Designing a minibinder against a Rhizobium DUF86 protein

An arginine projects from a helix of the target, the DUF86 domain-containing protein of an unclassified Rhizobium, and pairs with glutamates on an 81-residue helical minibinder. Every structure and every effect on binding described here comes from computation, not from experiment.

Target sequence: MSASKAPLLRLRHIRDELDWILPTFHDVSFESFAADIVQIRAAERGLLIISEAAKALPIDMLDSYPQIEWHAVRSIGNLLRHEYERVEPRTLWRTVTVSLPRLSVVIDKMLADQAG

Starting binder: DEEEEEEAEELLEKLREKHEELKEKIESGEADDESSRSLLGALSFIIDEFPKFSREEKKEIKSNLEQSPEALQIFFFFFAR

Structure prediction before any mutation:
């Protein structure tokens, strides 16, 4: 049985995380972010969930969207679990304010492609 | 200025050294996992796009390379210019 990993479900999981991450960090300055442990933990948790969902996506699907470095997305969760205290707040902030908005555009395209 | 350009060249050399070191470990099987391959891709991308990064971005790359190279996977993988 090859259907144990439903791509649409995993894409929806990523979309769900992006739906709260993007507005949460919209227009948040680095200084505000770095001073707020709750925001730092939220960013880490959101990235962990996105990474886990991306690991369940078929590689041949991901190959069709090369504007995203999927190996990196799939590997971020492991880094955050093992070395989260060594990841600089500026790196997290840039990821959620710059990188994830671009991922969101691609996820929307992937969802549309699955629906059609 | 010349001091900034020299620092950038030193950083680029360190990135290339790290890239070669990691590539060899992957090829020998010593570090053959998805995280190591992801970092290798990130280093390749950062090296290839190096002139496009701002001064602040280069400082951040340098800090991550010195403190936690694996963190380079996080902030450049998706969207280097």
């Amino acid at each position: 049985m090859s259907a144990s990993k439903a791509p649409l479900l995993r894409l929806r999981h990523i979309r769900d995380e992006l739906d709260w991450i993007l507005p949460t960090f919209h227009d948040v300055s680095f200084e505000s972010f770095a001073a707020d442990i709750v925001q730092i933990r939220a960013a880490e948790r959101g990235l962990l969930i996105i990474s886990e969902a991306a690991k369940a996506l078929p590689i041949d699907m991901l190959d069709s969207y090369p504007q995203i470095e999927w190996h990196a997305v799939r590997s971020i969760g492991n880094l955050l679990r093992h070395e989260y205290e060594r990841v600089e707040p500026r790196t997290l902030w840039r990821t959620v304010t710059v990188s994830l908005p671009r991922l969101s555009v691609v996820i929307d395209k992937m969802l549309a492609d699955q629906a059609g | 200025d010349e001091e900034e350009e020299e620092e950038a060249e030193e950083l680029l050399e360190k990135l290339r050294e790290k890239h070669e070191e990691l590539k060899e470990k992957i090829e020998s099987g010593e570090a053959d996992d998805e995280s190591s391959r992801s970092l290798l891709g990130a280093l390749s991308f950062i090296i290839d796009e190096f002139p496009k990064f701002s001064r602040e971005e280069k400082k951040e790359i340098k800090s991550n390379l010195e403190q936690s190279p694996e963190a380079l996977q996080i902030f450049f993988f998706f969207f280097a210019r």

That arginine is target R94, met by E57 and E60 of binder helix 3. Binder helix 2 lies against target H71, A72 and R74, while helix 4 presents the nonpolar I74, F75, F77 and F78. All edits are to the binder, and each variant is built on, and compared with, the best design so far.

Is the S38K/F79L variant a stronger binder than the starting design, or a weaker one? A weaker one, by prediction. Binder S38, in helix 2, rests against target H71 and hydrogen-bonds to the backbone of A72, whereas binder F79 has no regular partner. The variant cannot be placed reliably on the target. Lysine may be too long for the serine's niche, though the edits are not tested separately.

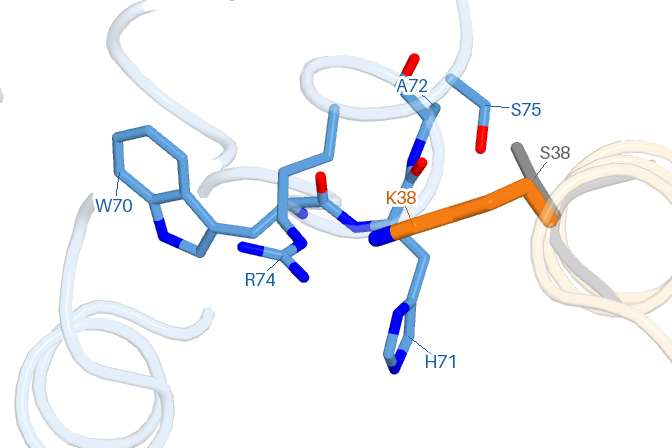
S38K, with the variant laid onto the earlier pose near target W70, H71, A72, R74 and S75; old side chains are gray, new ones orange and target residues blue. The close-ups each come from a single predicted structure, whose polar contacts are dashed; the discussion ignores those that don't recur across predictions.

Is E60Q/F77M an upgrade? No, it is a predicted downgrade. Binder E60 lies against target R90, hydrogen-bonds to T91 and forms a salt bridge with R94, while binder F77 touches target A72. No dependable pose emerges, perhaps because glutamine lacks the charge that attracts the arginine.

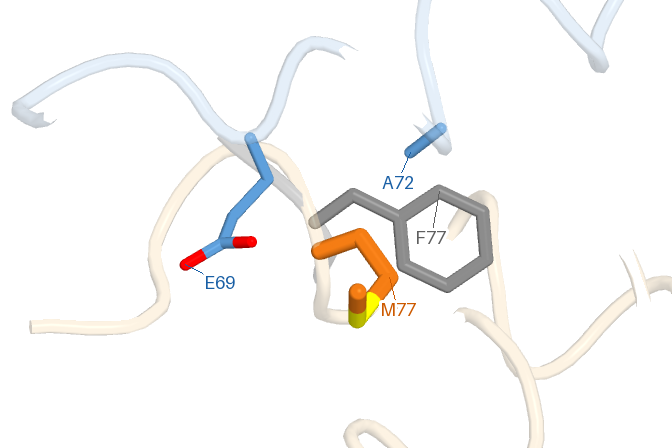
F77M beside target E69 and A72.

What is the verdict on S35Q/E60Y? Detrimental, in the model. Binder S35 only grazes target S75, so the likelier cause is the exchange of the binder's acidic E60 for a bulky, neutral ring. The variant's placement is too uncertain to confirm this.

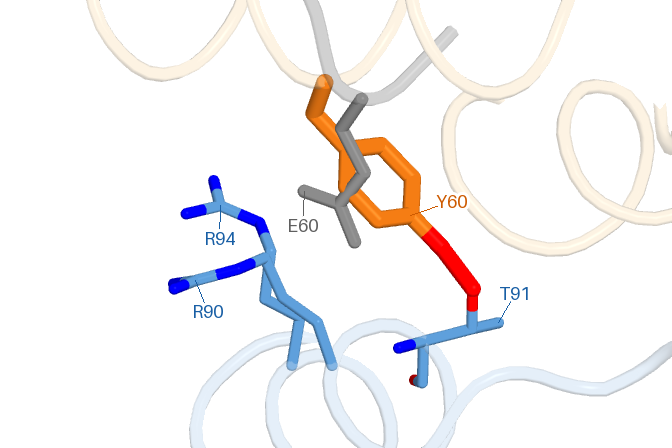
E60Y beside target R90, T91 and R94.

Is G41K/F78I a good idea or a bad one for binding? A good idea: predicted affinity rises. Where glycine had no lasting contact, binder K41 forms a salt bridge from helix 2 to target E69. Binder F78 lay against target I68 and S99; isoleucine instead leans on target R94 and makes a backbone hydrogen bond to R102. Binder F76 and F77 gain contacts while I74 and F75 lose some, so the benefit may come from the charge pair, a reseated helix 4, or both. Both edits carry forward.

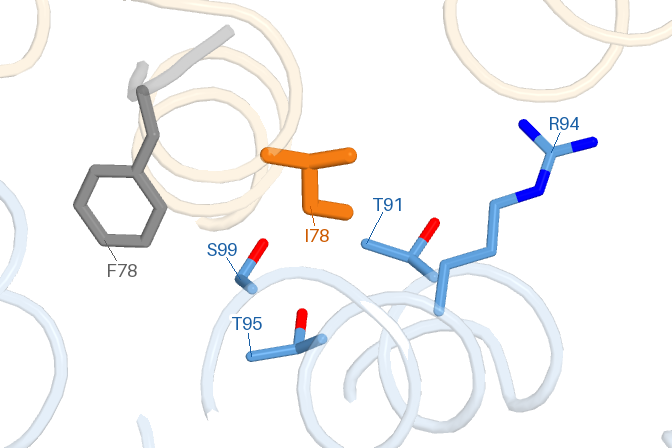
F78I, with the old binder laid onto the new pose near target T91, R94, T95 and S99.

Does S68K/I74V improve on the best design so far? No, computed binding declines. In a binder loop, K68 gains a salt bridge to target E83. However, binder I74 touched target I76, V87 and T91, and valine meets I76 and L79 instead, while binder F77 loses target T95 and L100. The shorter side chain probably fills this largely nonpolar patch less well.

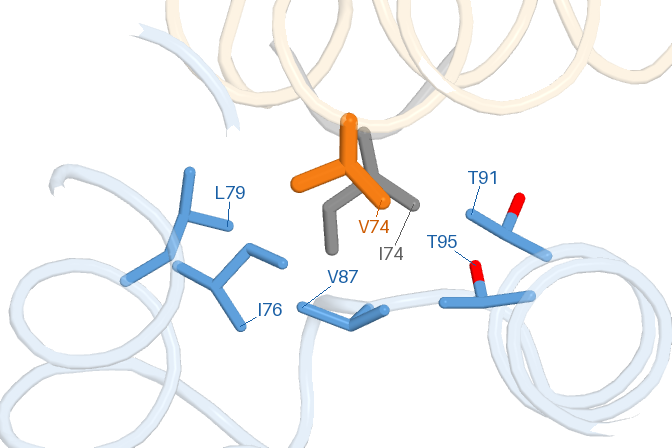
I74V among target I76, L79, V87, T91 and T95.

Would E57R/F77V strengthen the binder's grip? No, it is expected to weaken it, and the pose becomes uncertain. Binder F77 now nestles among target V73, I76, T95, S99 and L100, a surface valine may be too small to cover. Binder E57 only skims target R94, but an arginine there could repel it.

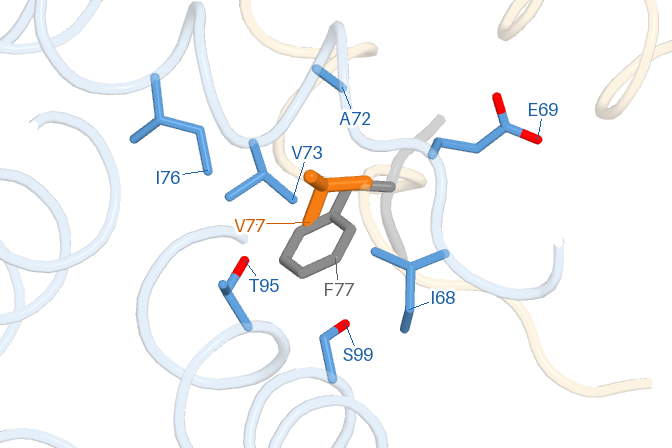
F77V among target I68, E69, A72, V73, I76, T95 and S99.

Which better describes the K41R/E57Q variant, stronger or weaker? Weaker, the model says. Arginine keeps the salt bridge to target E69, and glutamine gives up only a marginal contact with target R94. The cost may lie elsewhere: binder E34 loses its bonds to target H71 and R74, and binder I74 trades target T91 for L79.

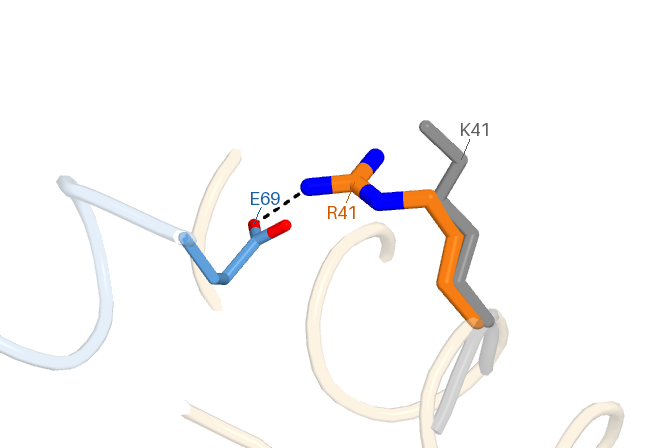
K41R, with the old binder laid onto the new pose near target E69.

Is I74T/F77P an upgrade for binding? No, it is a large predicted downgrade, with no trustworthy pose. Threonine brings a hydroxyl to the position facing target I76 and V87. Proline removes the ring that lay on target V73 and its neighbors and, lacking a backbone NH, may distort helix 4.

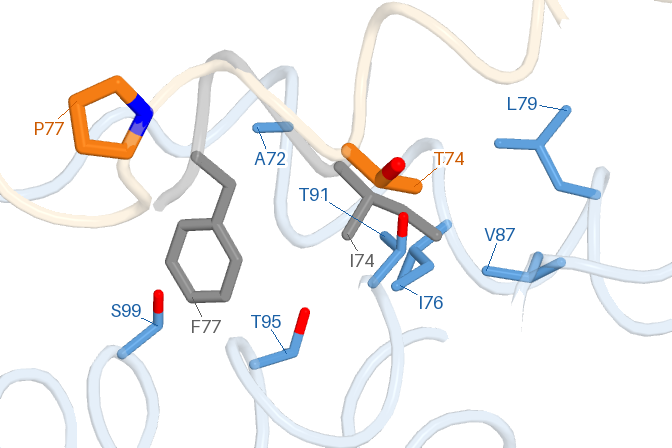
I74T and F77P near target A72, I76, L79, V87, T91, T95 and S99.

How should F76Y/F77I be judged? As detrimental to modelled binding. Tyrosine rests on target E69 just as phenylalanine did. Isoleucine at binder position 77, though, reaches only target A72 and V73, giving up I76, T95, S99 and L100. As with valine, branching close to the backbone may suit this position poorly.

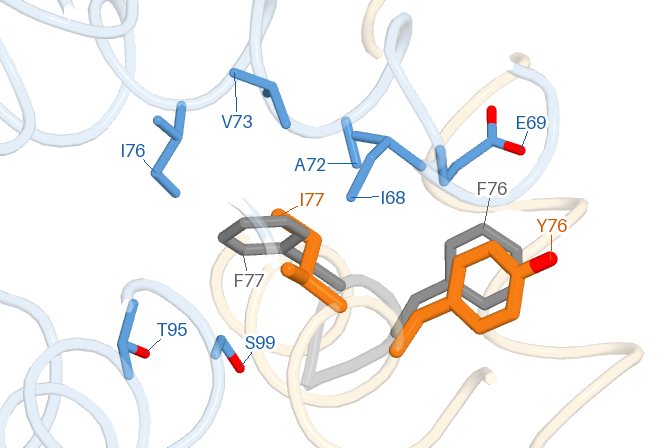
F76Y and F77I near target I68, E69, A72, V73, I76, T95 and S99.

Is S63A/I74L a good move or a bad one? A good one: computed affinity goes up. Alanine replaces the serine's hydrogen bond to target E88 with simple packing, and leucine keeps the isoleucine's partners, target I76, V87 and T91. Binder S38 and N64 gain hydrogen bonds to the target backbone at A72 and E88, respectively. This suggests a snugger overall fit that cannot be assigned to either edit alone. Both are kept.

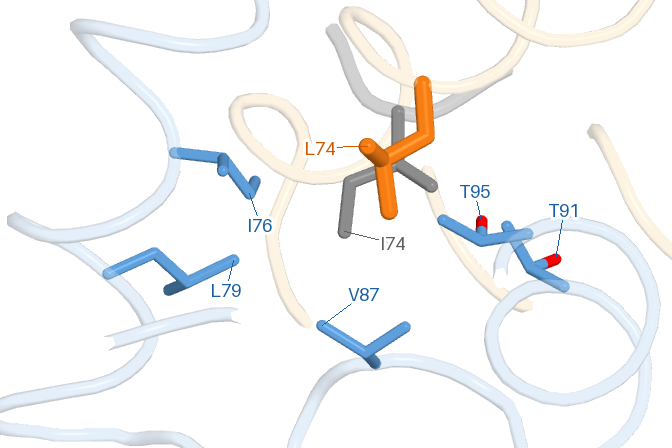
I74L among target I76, L79, V87, T91 and T95.

Does K41M/I78Q bind better than the best design so far? No, predicted binding falls sharply. Methionine forfeits the salt bridge and hardly reaches target E69. Glutamine stays against target R94 and adds hydrogen bonds to T91, T95 and S99, but these may not repay the cost of stripping water from its amide. Binder E70 also comes near the like charge of target E83.

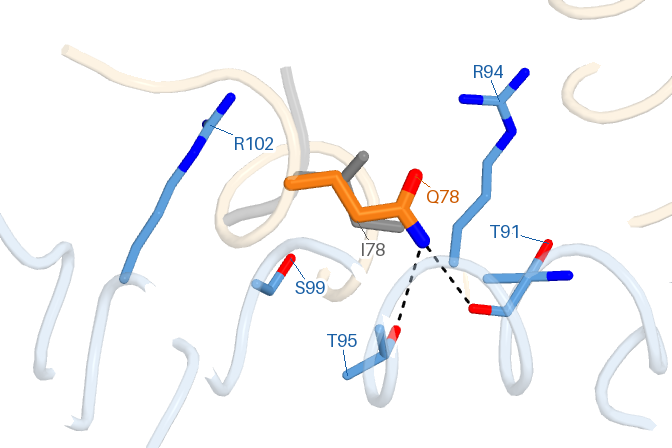
I78Q beside target T91, R94, T95, S99 and R102.

Would E60Q/E70K tighten the hold on the target? No, the modelled hold is far weaker, and no clear pose is found. Binder E70 had rested on target L79, and binder E60 again loses the charge that pairs with target R94. The repeated setback points toward E60Q, although the lysine may contribute.

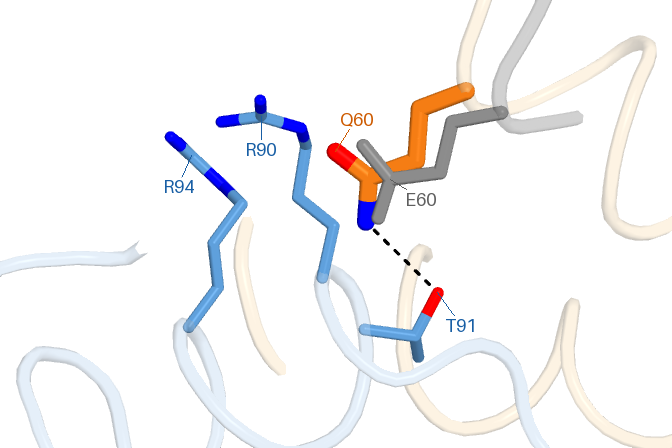
E60Q beside target R90, T91 and R94.

Does F77L/R81N make a stronger binder or a weaker one? A stronger one, by prediction. Binder R81 sat close to the likewise positive target R102, and asparagine presumably relieves that repulsion. Leucine gives up the ring's packing against target I68, T95 and L100, but lies on E69, A72 and V73 and makes a backbone hydrogen bond to S99. Binder I78 also gains contact with target T95 and S99. Either edit could be responsible, and both carry forward.

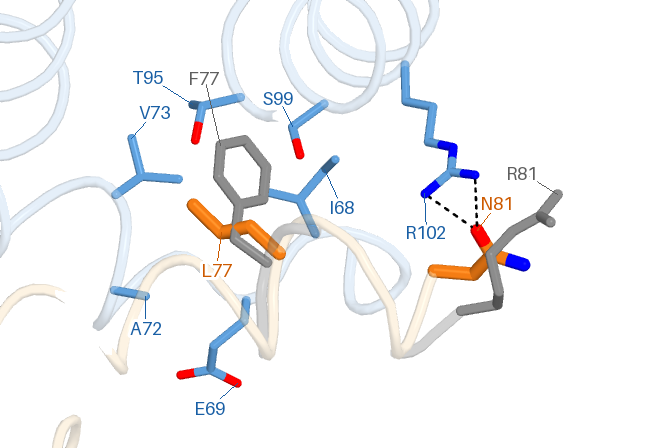
F77L and R81N near target I68, E69, A72, V73, T95, S99 and R102.

Is Q67K/Q73L an upgrade? No, it is a sideways move in computed binding. Both glutamines made only glancing contact. Lysine now forms a salt bridge with target E88, and leucine settles on target A72, S75 and I76. Losses elsewhere, including binder S68 against target L79, may offset these gains. Neither edit is kept.

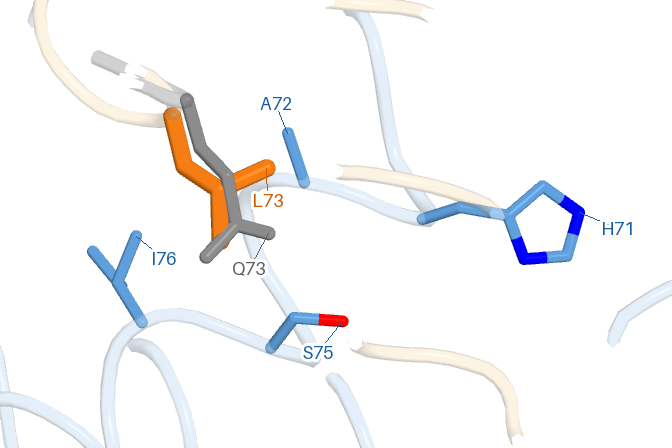
Q73L beside target H71, A72, S75 and I76.

And the verdict on S68D/I78D? Strongly detrimental, in the model. Binder residue 68 shifts from target L79 to R86. At binder position 78, aspartate hydrogen-bonds to target S99 but abandons the packing on R94 and T95. Together with the glutamine variant, this suggests that the position prefers a nonpolar side chain despite the nearby arginines.

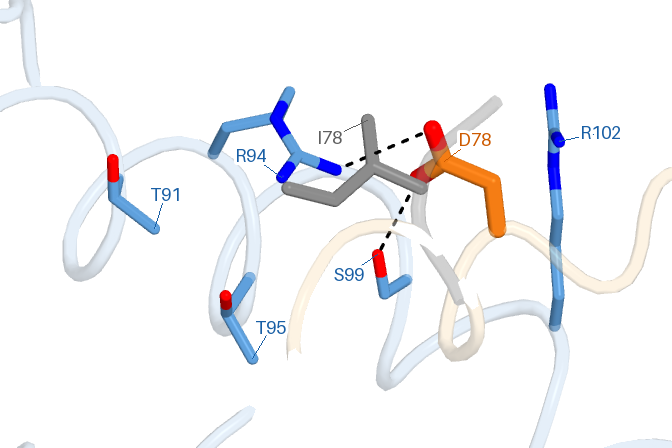
I78D beside target T91, R94, T95, S99 and R102.

Is E60A/F75L a good idea or a bad one? A bad one: expected binding drops steeply, and the binder's placement is unresolved. Alanine cannot reproduce the glutamate's side-chain bonds to target T91 and R94, and replacing binder F75 may further loosen contact with target T91.

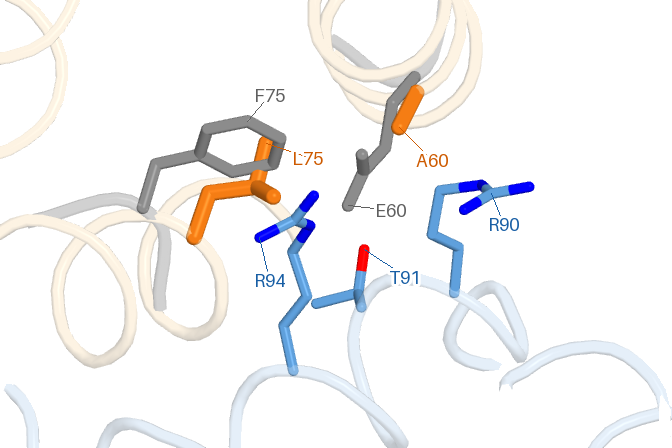
E60A and F75L near target R90, T91 and R94.

Does binding improve with S68G/A71H? No, it is predicted to decline. Glycine loses the serine's contact with target L79, while histidine touches that residue as well as the alanine's partner, target V87. Binder N64, E70 and L74 all lose contacts, so crowding by the ring or a floppier loop may outweigh the new hydrogen bonds from binder S35 and Q67.

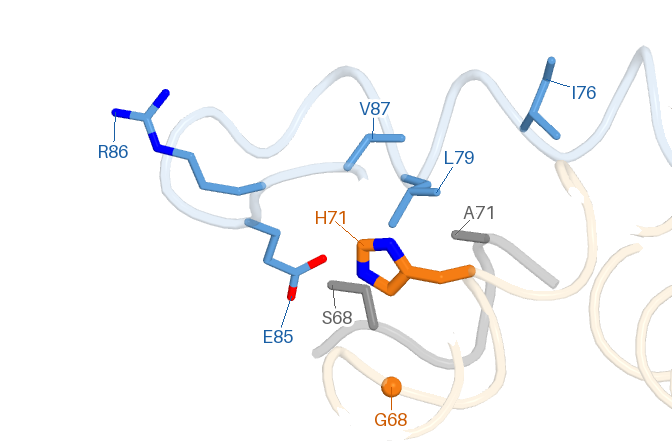
S68G and A71H near target I76, L79, E85, R86 and V87.

The best design overall carries G41K/S63A/I74L/F77L/F78I/R81N and is predicted to bind far better than the start, with a confidently modelled interface.

Final binder: DEEEEEEAEELLEKLREKHEELKEKIESGEADDESSRSLLKALSFIIDEFPKFSREEKKEIKANLEQSPEALQLFFLIFAN

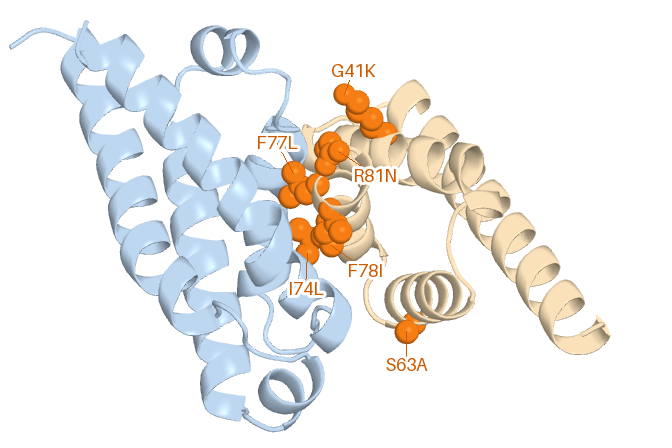
The final complex, with the target pale blue, the binder pale orange and side chains that differ from the start as orange spheres.

Against this target, the predictions favor a nonpolar face on binder helix 4: leucine at 74 against target I76, V87 and T91, leucine at 77 against target A72 and V73, and isoleucine at 78 against target R94 and T95. Around that face they favor complementary charges. Binder E60 pairs with target R94, and every variant replacing it fares worse. Binder K41, E34 and E56 pair with target E69, R74 and R90, respectively, while the compact polar S38 and N64 of the binder hydrogen-bond to the target backbone.

Because the edits come in pairs, preferences at single positions remain inferences. With that caution, the predictions disfavor valine or threonine at binder position 74, proline or beta-branched residues at 77, polar side chains at 78, loss of the lysine at 41, and a positive charge near target R102. They also give little reward for a new salt bridge or hydrogen bond that comes at the expense of existing packing.